A binder for this site has to grip a surface made of short strands and loops, where charged side chains, small polar residues and exposed backbone lie among prolines and the occasional aromatic ring. Water already suits much of that surface, so every polar group the binder covers needs a good replacement partner. The target is a cupin domain-containing protein from Halobacteria, and the starting design is a 66-residue minibinder with two helices and a C-terminal tail.

Target sequence: MSDEYSIVRVDDVEPKPSKSSGTDHVDLVEQLGCTEMRPKVWYLSPGDAMSYHRQTEQEELYYVLRGPGRMKIAGELLDVPEGTAVRIPPETNRQVLNDTDSEHVWLIVGAPPATDDGRPASGDD

Starting binder: SEEEEIAEQNLENLTQFKERKSKFAIRKYRESGDTSEEALQELIEELQEIRERFIEVLALPVTNDQ

This is the structural model for those sequences.
């Protein structure tokens, strides 16, 4: 048996809610067996928001699969159009939110792999 | 304990989730200007779904994973 690669159609996977934020996601670590990165696909319906938080070890890539995207970074609320990539280092406070009338979808990838790396936002920003 | 701290943070986050979703739904209704019975019933159903979602998520395992 070979585990040289894995393939999943994300649209075929039932999203599950995160207890950390109440938002729906597909955990690609689980679906693909990732070892060096922690990718997830997040689905935000109108009014959803992830927590305002930071990571302690992981650098994260945020990519808007279906916009419009909205994001708070270091206290600044930003428009992040569909197809935009955002890199956020550890310790920078960030929050993805949906204050619009349509579903937003994000790919968020953290590396190096660390579980339980999220912490509440720190500082005034 | 560490597990207790994570559980408290999860509960706080989920309570904020429920409040945020409820406030957003109410604001959308208020801003629509639609005072029909159909619009009010839709708001009521949305608030019920938000509450049901909150209860469902409370049953999940605790996590610091974002």
């Amino acid at each position: 048996m070979s585990d040289e690669y894995s393939i999943v159609r994300v649209d075929d996977v039932e999203p599950k809610p995160s207890k950390s934020s109440g938002t729906d996601h597909v955990d690609l670590v689980e679906q693909l067996g990732c070892t060096e990165m922690r990718p997830k696909v997040w689905y935000l319906s109108p009014g959803d928001a992830m927590s305002y938080h930071r990571q302690t070890e992981q650098e994260e890539l945020y990519y808007v699969l279906r916009g419009p995207g909205r994001m708070k970074i270091a206290g600044e609320l930003l428009d992040v159009p569909e197809g935009t990539a955002v890199r956020i280092p550890p310790e920078t406070n960030r929050q993805v939110l949906n204050d619009t009338d349509s579903e937003h979808v994000w790919l968020i990838v953290g590396a190096p792999p660390a579980t339980d790396d999220g912490r509440p936002a720190s500082g005034d920003d | 304990s560490e597990e207790e701290e994570i559980a408290e943070q999860n509960l706080e986050n989920l309570t904020q989730f429920k409040e945020r979703k409820s406030k957003f739904a109410i604001r959308k209704y208020r801003e629509s200007g639609d005072t029909s019975e159909e619009a009010l019933q839709e708001l009521i159903e949305e608030l019920q779904e938000i509450r049901e979602r909150f209860i469902e998520v409370l049953a999940l395992p605790v996590t610091n994973d974002q």

All structures here are modeled, so every effect on binding is a prediction, not a measurement. Each step makes one or more changes to the incumbent, the best design so far.

What does N13->F + L14->V do in the first helix? Binder N13 hydrogen-bonds to the backbone of target S20, and binder L14 rests against target K19.

Prediction: The pair is deleterious, and the starting design stays. The model cannot place the variant reliably. Phenylalanine cannot make asparagine's hydrogen bond, and valine is shorter and less suited to a helix than leucine, so either could be responsible.

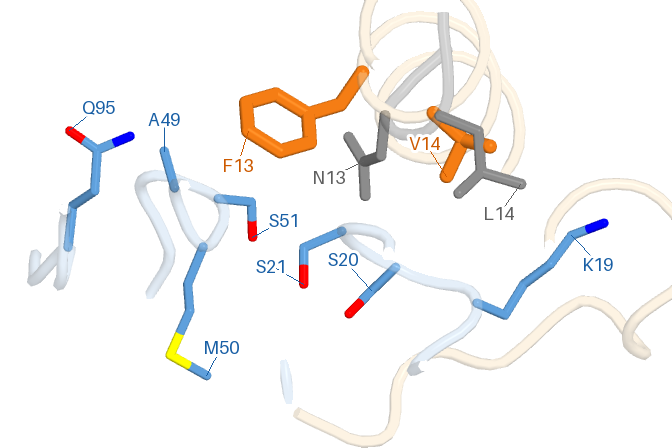
N13->F + L14->V near target K19, S20 and S21, with old side chains gray, new ones orange and target residues blue. The close-ups each come from a single predicted structure, whose polar contacts are dashed; a bond that most other predictions lack is treated as absent in the text.

How about F24->L + D65->E? Binder F24 lies against target P46, G47 and D99. In the tail, D65 forms salt bridges with target R38 and K40.

Prediction: The pair is neutral and is not kept. L24 touches only target P46, while E65 retains the salt bridges and adds hydrogen bonds to target D116, at the price of approaching its negative charge. Gains and losses may cancel.

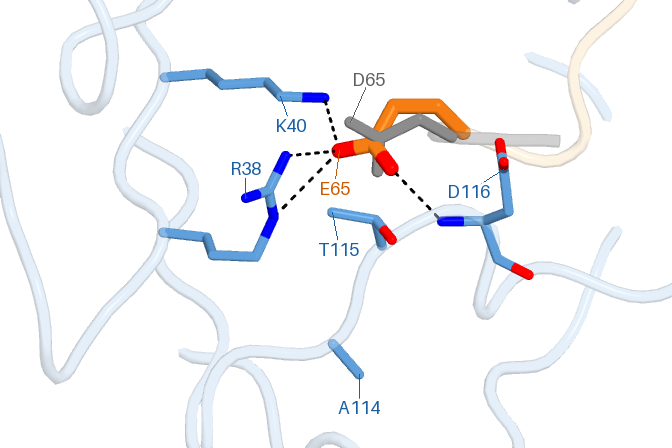
D65->E beside target R38, K40 and D116.

What follows from K28->P + L60->T? Binder K28 only grazes target D101. Binder L60 leans on target P17 and K19, and its backbone hydrogen-bonds to K19.

Prediction: Computed binding drops sharply, and no dependable complex emerges. Proline probably disrupts the first helix, and threonine offers less nonpolar surface than leucine.

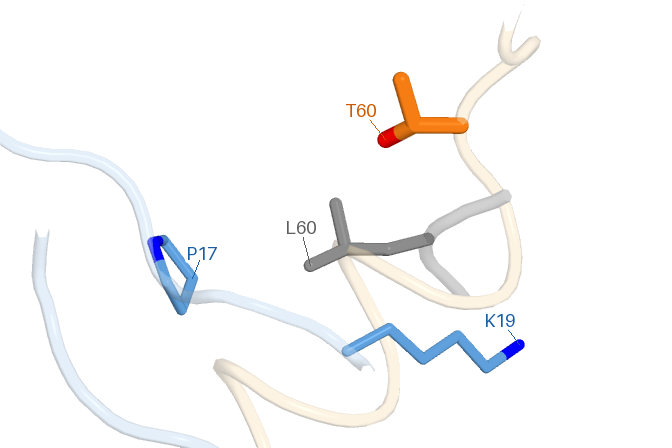
L60->T, overlaid on the incumbent's pose, with target P17 and K19.

What happens with F24->R + R53->K? Binder F24 sits on the target loops bearing P46 and D99. Binder R53, in the second helix, touches target P17, hydrogen-bonds to the G22 backbone and pairs with target D24.

Prediction: This variant is predicted to bind more tightly and becomes the incumbent. R24 still touches target P46, but adds a hydrogen bond to the T100 backbone and a salt bridge with D101. K53 reproduces the old arginine's contacts. A positive charge beside an acidic loop is the likelier explanation, though the changes are not tested separately.

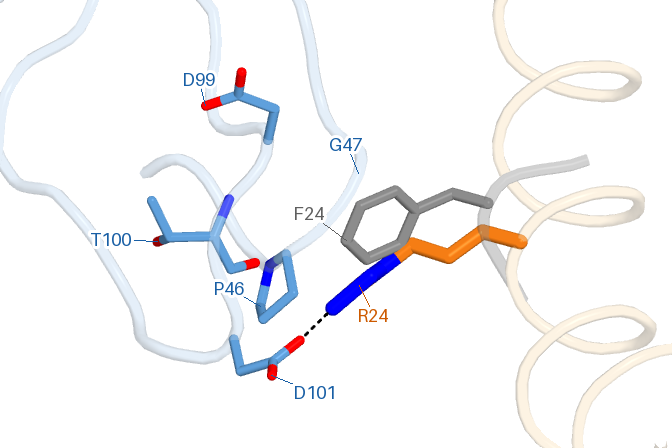
F24->R among target P46, G47, D99, T100 and D101.

How does the tail respond to N64->Y + Q66->N? Binder N64 contacts target D116 and G118, largely through its backbone. Binder Q66 hydrogen-bonds to target S20, S51 and K40 and touches H53.

Prediction: Computed binding goes up, and both changes carry forward. Y64 keeps the backbone bond to target D116 and settles among S20, S51, H53, G118, R119 and P120. N66 lies against target M50 and H53. The ring plausibly fills space that asparagine left open, although the shorter terminal residue may also help.

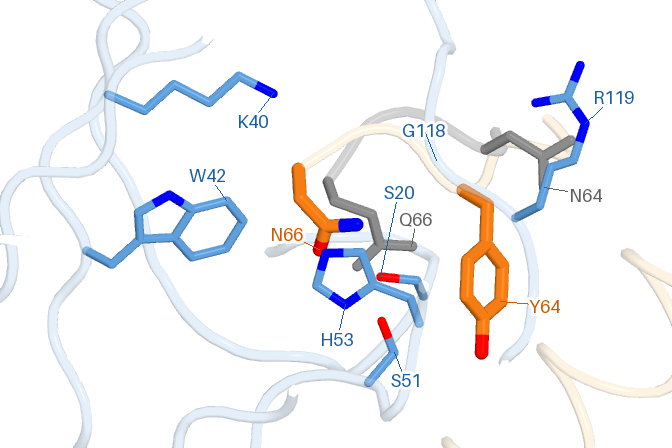
N64->Y + Q66->N with target S20, K40, S51, H53, G118 and R119.

Where does F17->I lead? In the incumbent, binder F17 only brushes target S21, G22 and D48.

Prediction: The variant is predicted to bind more weakly and is set aside. I17 packs against target S21, but binder K21 and R24 lose their hydrogen bonds to the backbone of target P46 and T100. A side chain branched so near the backbone may shift how the helix sits.

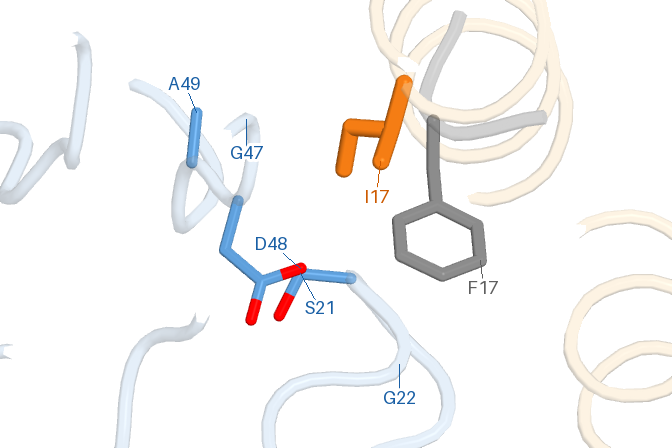
F17->I near target S21, G22 and D48.

What is the effect of V62->W + D65->W? Binder V62 has only a glancing contact with target K19. Binder D65 pairs with target R38 and K40 and touches D116.

Prediction: The pair is strongly damaging, leaving no convincing bound arrangement. Tryptophan cannot replace those salt bridges, and two large rings may crowd the tail.

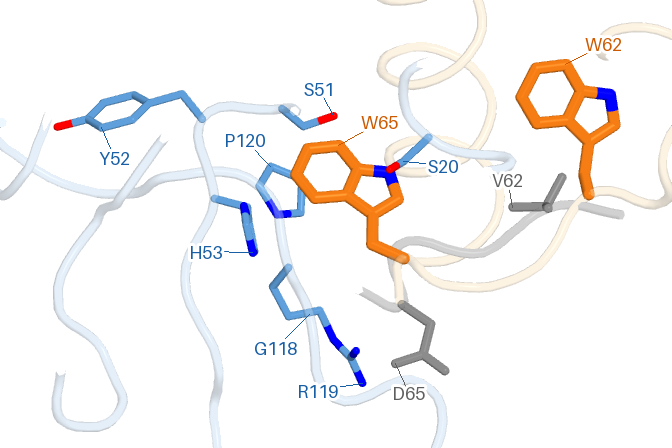
V62->W + D65->W with target S20, S51, H53 and R119.

What about I6->V + N10->D, early in the first helix? Binder I6 lightly touches target R119 and P120, and binder N10 lies against target K19.

Prediction: The model finds this variant much less likely to bind and settles on no clear pose. An aspartate near a lysine might look attractive, and valine is only a small trim, so the old contacts do not explain the size of the loss.

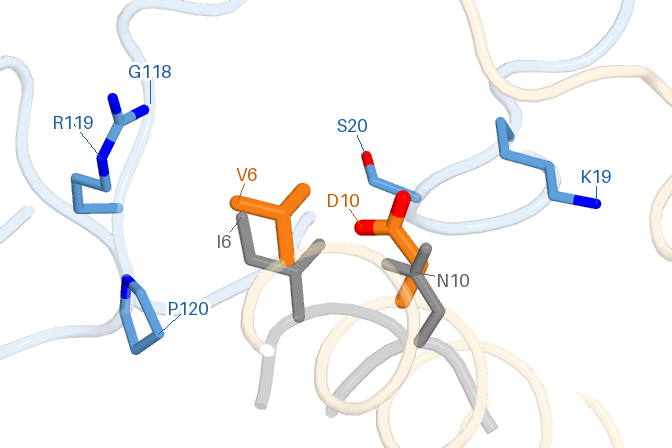
I6->V + N10->D near target K19, S20, R119 and P120.

How does L60->F + D65->W + N66->Y fare? Binder L60 covers target P17 and K19, D65 pairs with target R38 and K40, and N66 touches target M50 and H53.

Prediction: Together these changes are highly deleterious, and the binder's position becomes uncertain. The tail gives up its charge at position 65 and takes on considerable bulk, so crowding and lost salt bridges are both plausible causes.

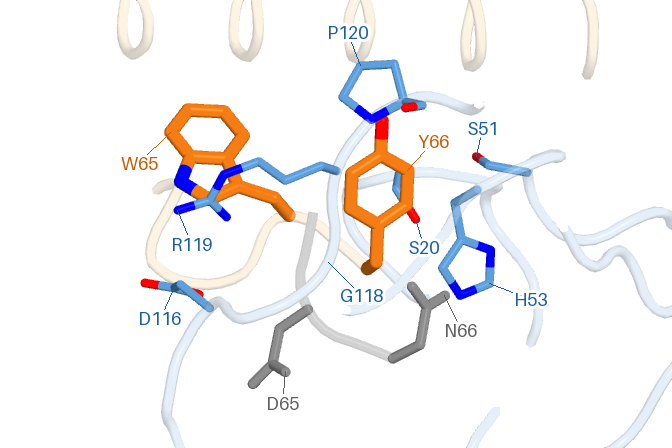
D65->W + N66->Y with target S20, S51, H53 and D116.

What does L58->E do at the end of the second helix? Binder L58 engages the target only through a backbone hydrogen bond to K19.

Prediction: The change is advantageous, giving a new incumbent. E58 keeps that bond, and nearby binder E56 now rests on target P17. No new salt bridge appears, so the reason is uncertain. Glutamate may suit a partly exposed position near a lysine better than leucine does.

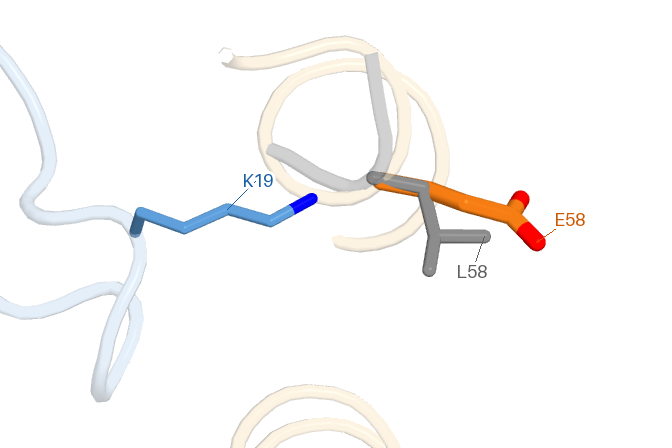
L58->E beside target K19.

What comes of Y64->T + D65->H? The ring of binder Y64 sits in the hollow around target H53 and P120, while binder D65 pairs with target K40 and touches D116.

Prediction: Computed binding falls steeply, with no trustworthy pose. Threonine is probably too small to fill the hollow, and histidine removes the negative charge facing the target's lysine.

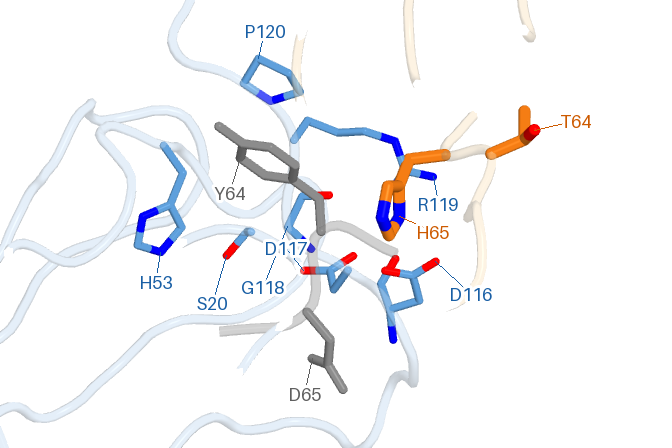
Y64->T + D65->H, overlaid on the incumbent's pose, with target S20, H53, D116 and P120.

What happens with E56->D? Binder E56 packs against target P17, and the change keeps its charge while removing one methylene group.

Prediction: This is severely damaging, and the model no longer docks the binder with confidence. Aspartate has less reach and favors helices less than glutamate, which may unsettle the segment that meets target P17 and K19. The lost contact alone seems too small to explain it.

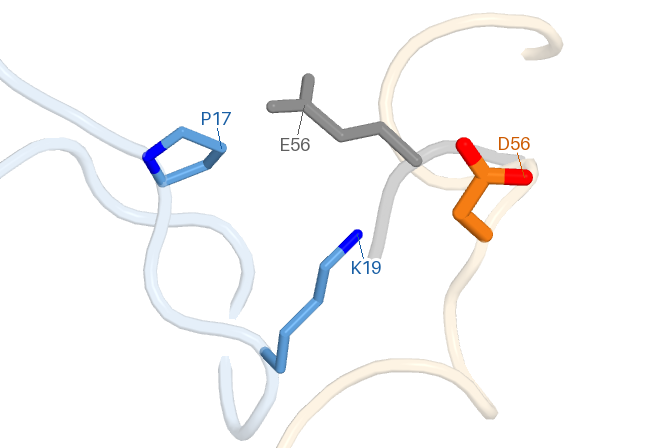
E56->D near target P17 and K19.

And L60->T + V62->A? Binder L60 lies across target P17 and K19, and binder V62 skims that same lysine.

Prediction: The variant is predicted to bind far more weakly, in no well-defined orientation. Threonine at position 60 has now done badly with two different partner changes, which suggests, without proving, that leucine's nonpolar reach matters.

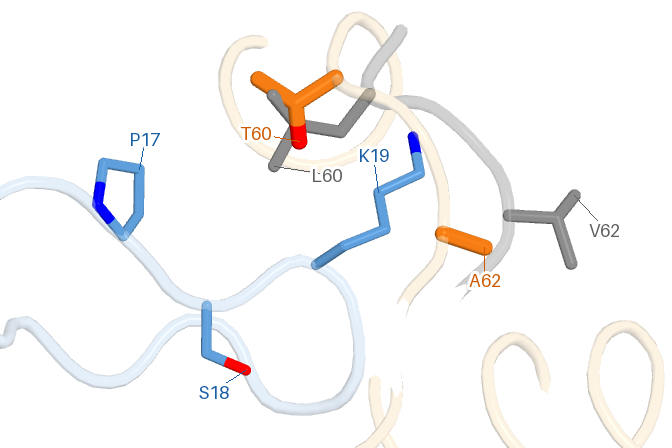
L60->T + V62->A alongside target P17, S18 and K19.

Where does K21->N + Y64->M leave the design? Binder K21 hydrogen-bonds to the backbone of target P46, touches G47 and forms a salt bridge with D48. Binder Y64 occupies the hollow by target H53.

Prediction: Computed binding goes down substantially. N21 hardly reaches the target's P46 loop. M64 makes backbone bonds to target D116, D117 and G118 but lacks the ring's broad packing. Two separate anchors weaken at once, and either could account for much of the loss.

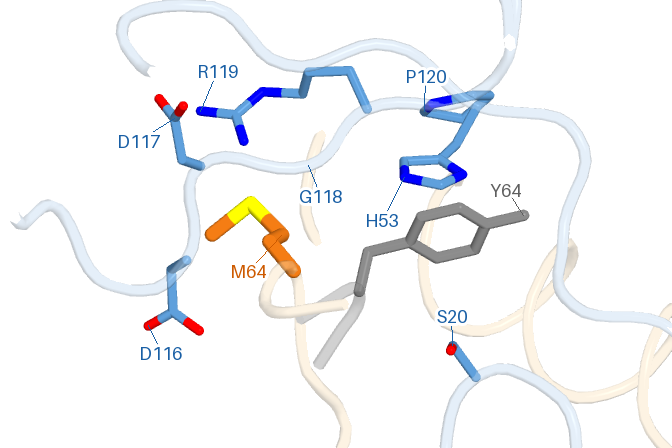
Y64->M with target S20, H53, D116, G118 and P120.

How does the tip of the tail take D65->N + N66->T? Binder D65 pairs with target K40. In this incumbent, binder N66 hydrogen-bonds to target S20, S51 and K40 and touches H53.

Prediction: The variant is less likely to bind, by the model, and is dropped. N65 stays against target D116 but loses the salt bridge. T66 gains a hydrogen bond to target H53 while giving up those to the serines. Similar size apparently does not make up for lost charge and polar partners.

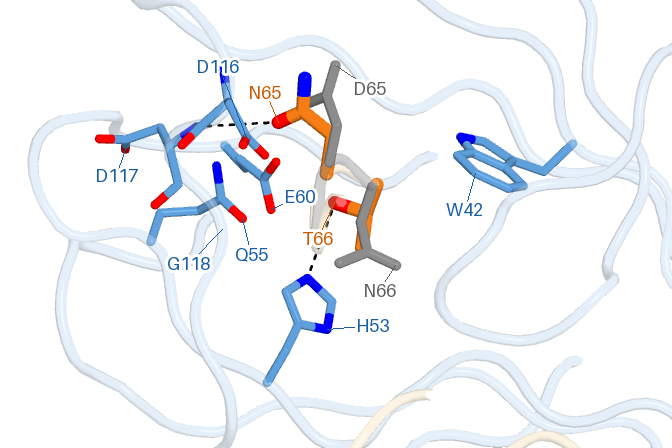
D65->N + N66->T near target W42, H53 and D116.

What does N13->D + R20->M bring? Binder N13 and R20 hydrogen-bond to the backbone of target S20 and G47, respectively.

Prediction: The pair is markedly deleterious. D13 switches to target S51, M20 finds no lasting partner, and binder N66 loses its own bond to S51. Backbone carbonyls need hydrogen-bond donors, and replacing both donors probably loosens the first helix.

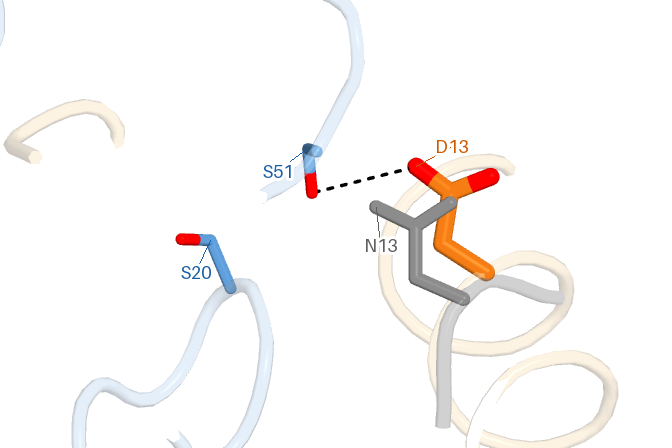
N13->D beside target S20 and S51.

What about K28->R alone? Binder K28 has no persistent contact with the target.

Prediction: The change is tolerated, with essentially no effect, and the incumbent stays. R28 also makes no steady contact, as might be expected when one exposed positive side chain replaces another.

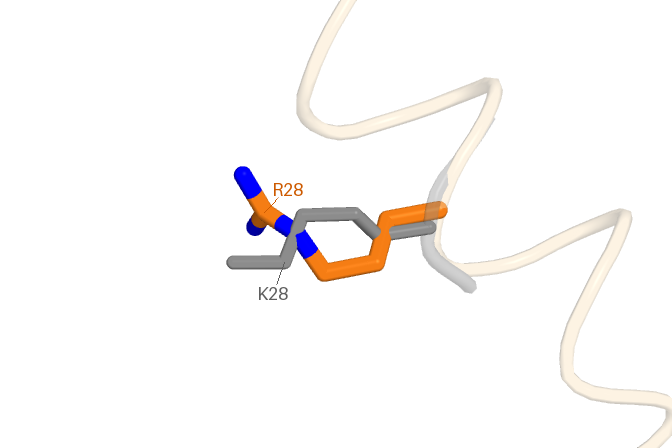
K28->R, with no target residue close enough to draw.

What results from F17->M + K28->R + I50->V? Binder F17 grazes target S21 and D48, while binder K28 and I50 have no regular target partners.

Prediction: The combination is beneficial, and all three changes are kept. M17 only brushes target S21, R28 and V50 stay out of contact, and binder R24 now also packs on target G47. These contacts do little to explain the gain. Since K28->R alone was neutral, flexible methionine or the smaller valine may help the helices settle.

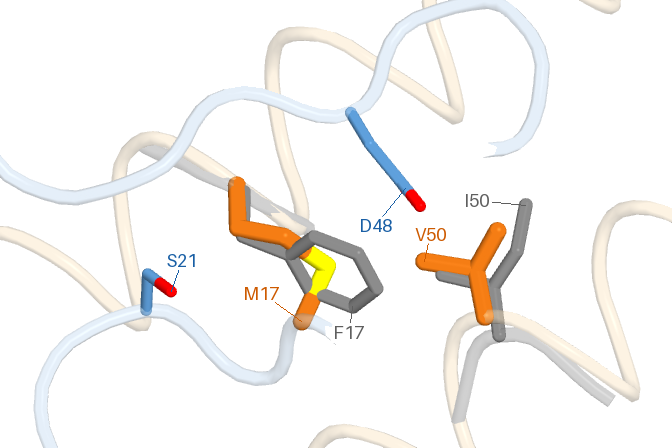
F17->M + I50->V, with target S21 and D48.

What is the effect of R20->L + L60->I? Binder R20 hydrogen-bonds to the backbone of target G47, and binder L60 packs against target P17 and K19.

Prediction: The variant is predicted to bind much more weakly and has no reliable pose. Leucine cannot replace arginine's hydrogen bond, and isoleucine's different branching may fit position 60 poorly. The incumbent stands.

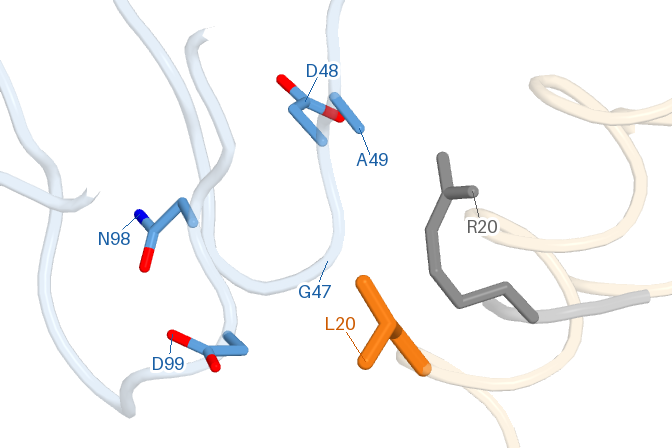
R20->L near target G47, D48 and A49.

The best design overall carries F17->M + F24->R + K28->R + I50->V + R53->K + L58->E + N64->Y + Q66->N. It is predicted to bind far more tightly than the start, with a confidently modeled interface.

Final binder: SEEEEIAEQNLENLTQMKERKSKRAIRRYRESGDTSEEALQELIEELQEVREKFIEVEALPVTYDN

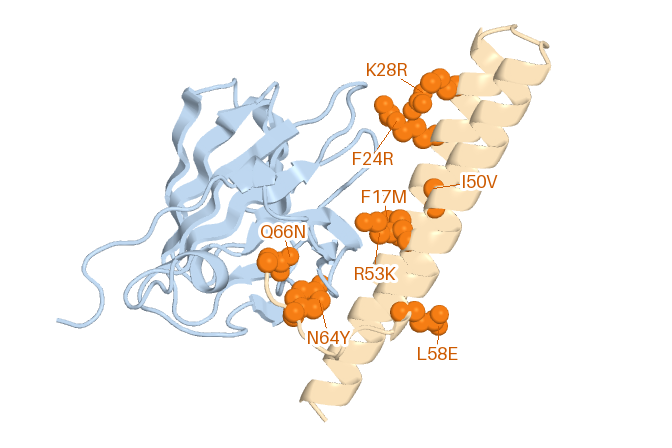
The final complex, with the target pale blue, the binder pale orange and side chains that differ from the start as orange spheres.

The predictions favor a binder that holds three parts of this target, though most positions were changed only in combination. Along the first helix, they favor hydrogen-bond donors and positive charge: binder N13 and R20 for the backbone of target S20 and G47, and binder K21 and R24 for target D48 and D101.

Around target P17 and K19, they favor packing from binder E56, V57 and L60, with backbone hydrogen bonds to K19. Glutamate suits binder position 58, and a positive residue at 53 pairs with target D24. In the tail, they favor tyrosine at 64 for the hollow by target H53 and P120, an acid at 65 for target K40, and asparagine at 66 for target S20 and S51.

The modeled results argue against removing the first helix's donors, putting proline in that helix or isoleucine at 17, shortening E56, replacing L60 or Y64, neutralizing position 65, and loading the rest of the tail with large rings.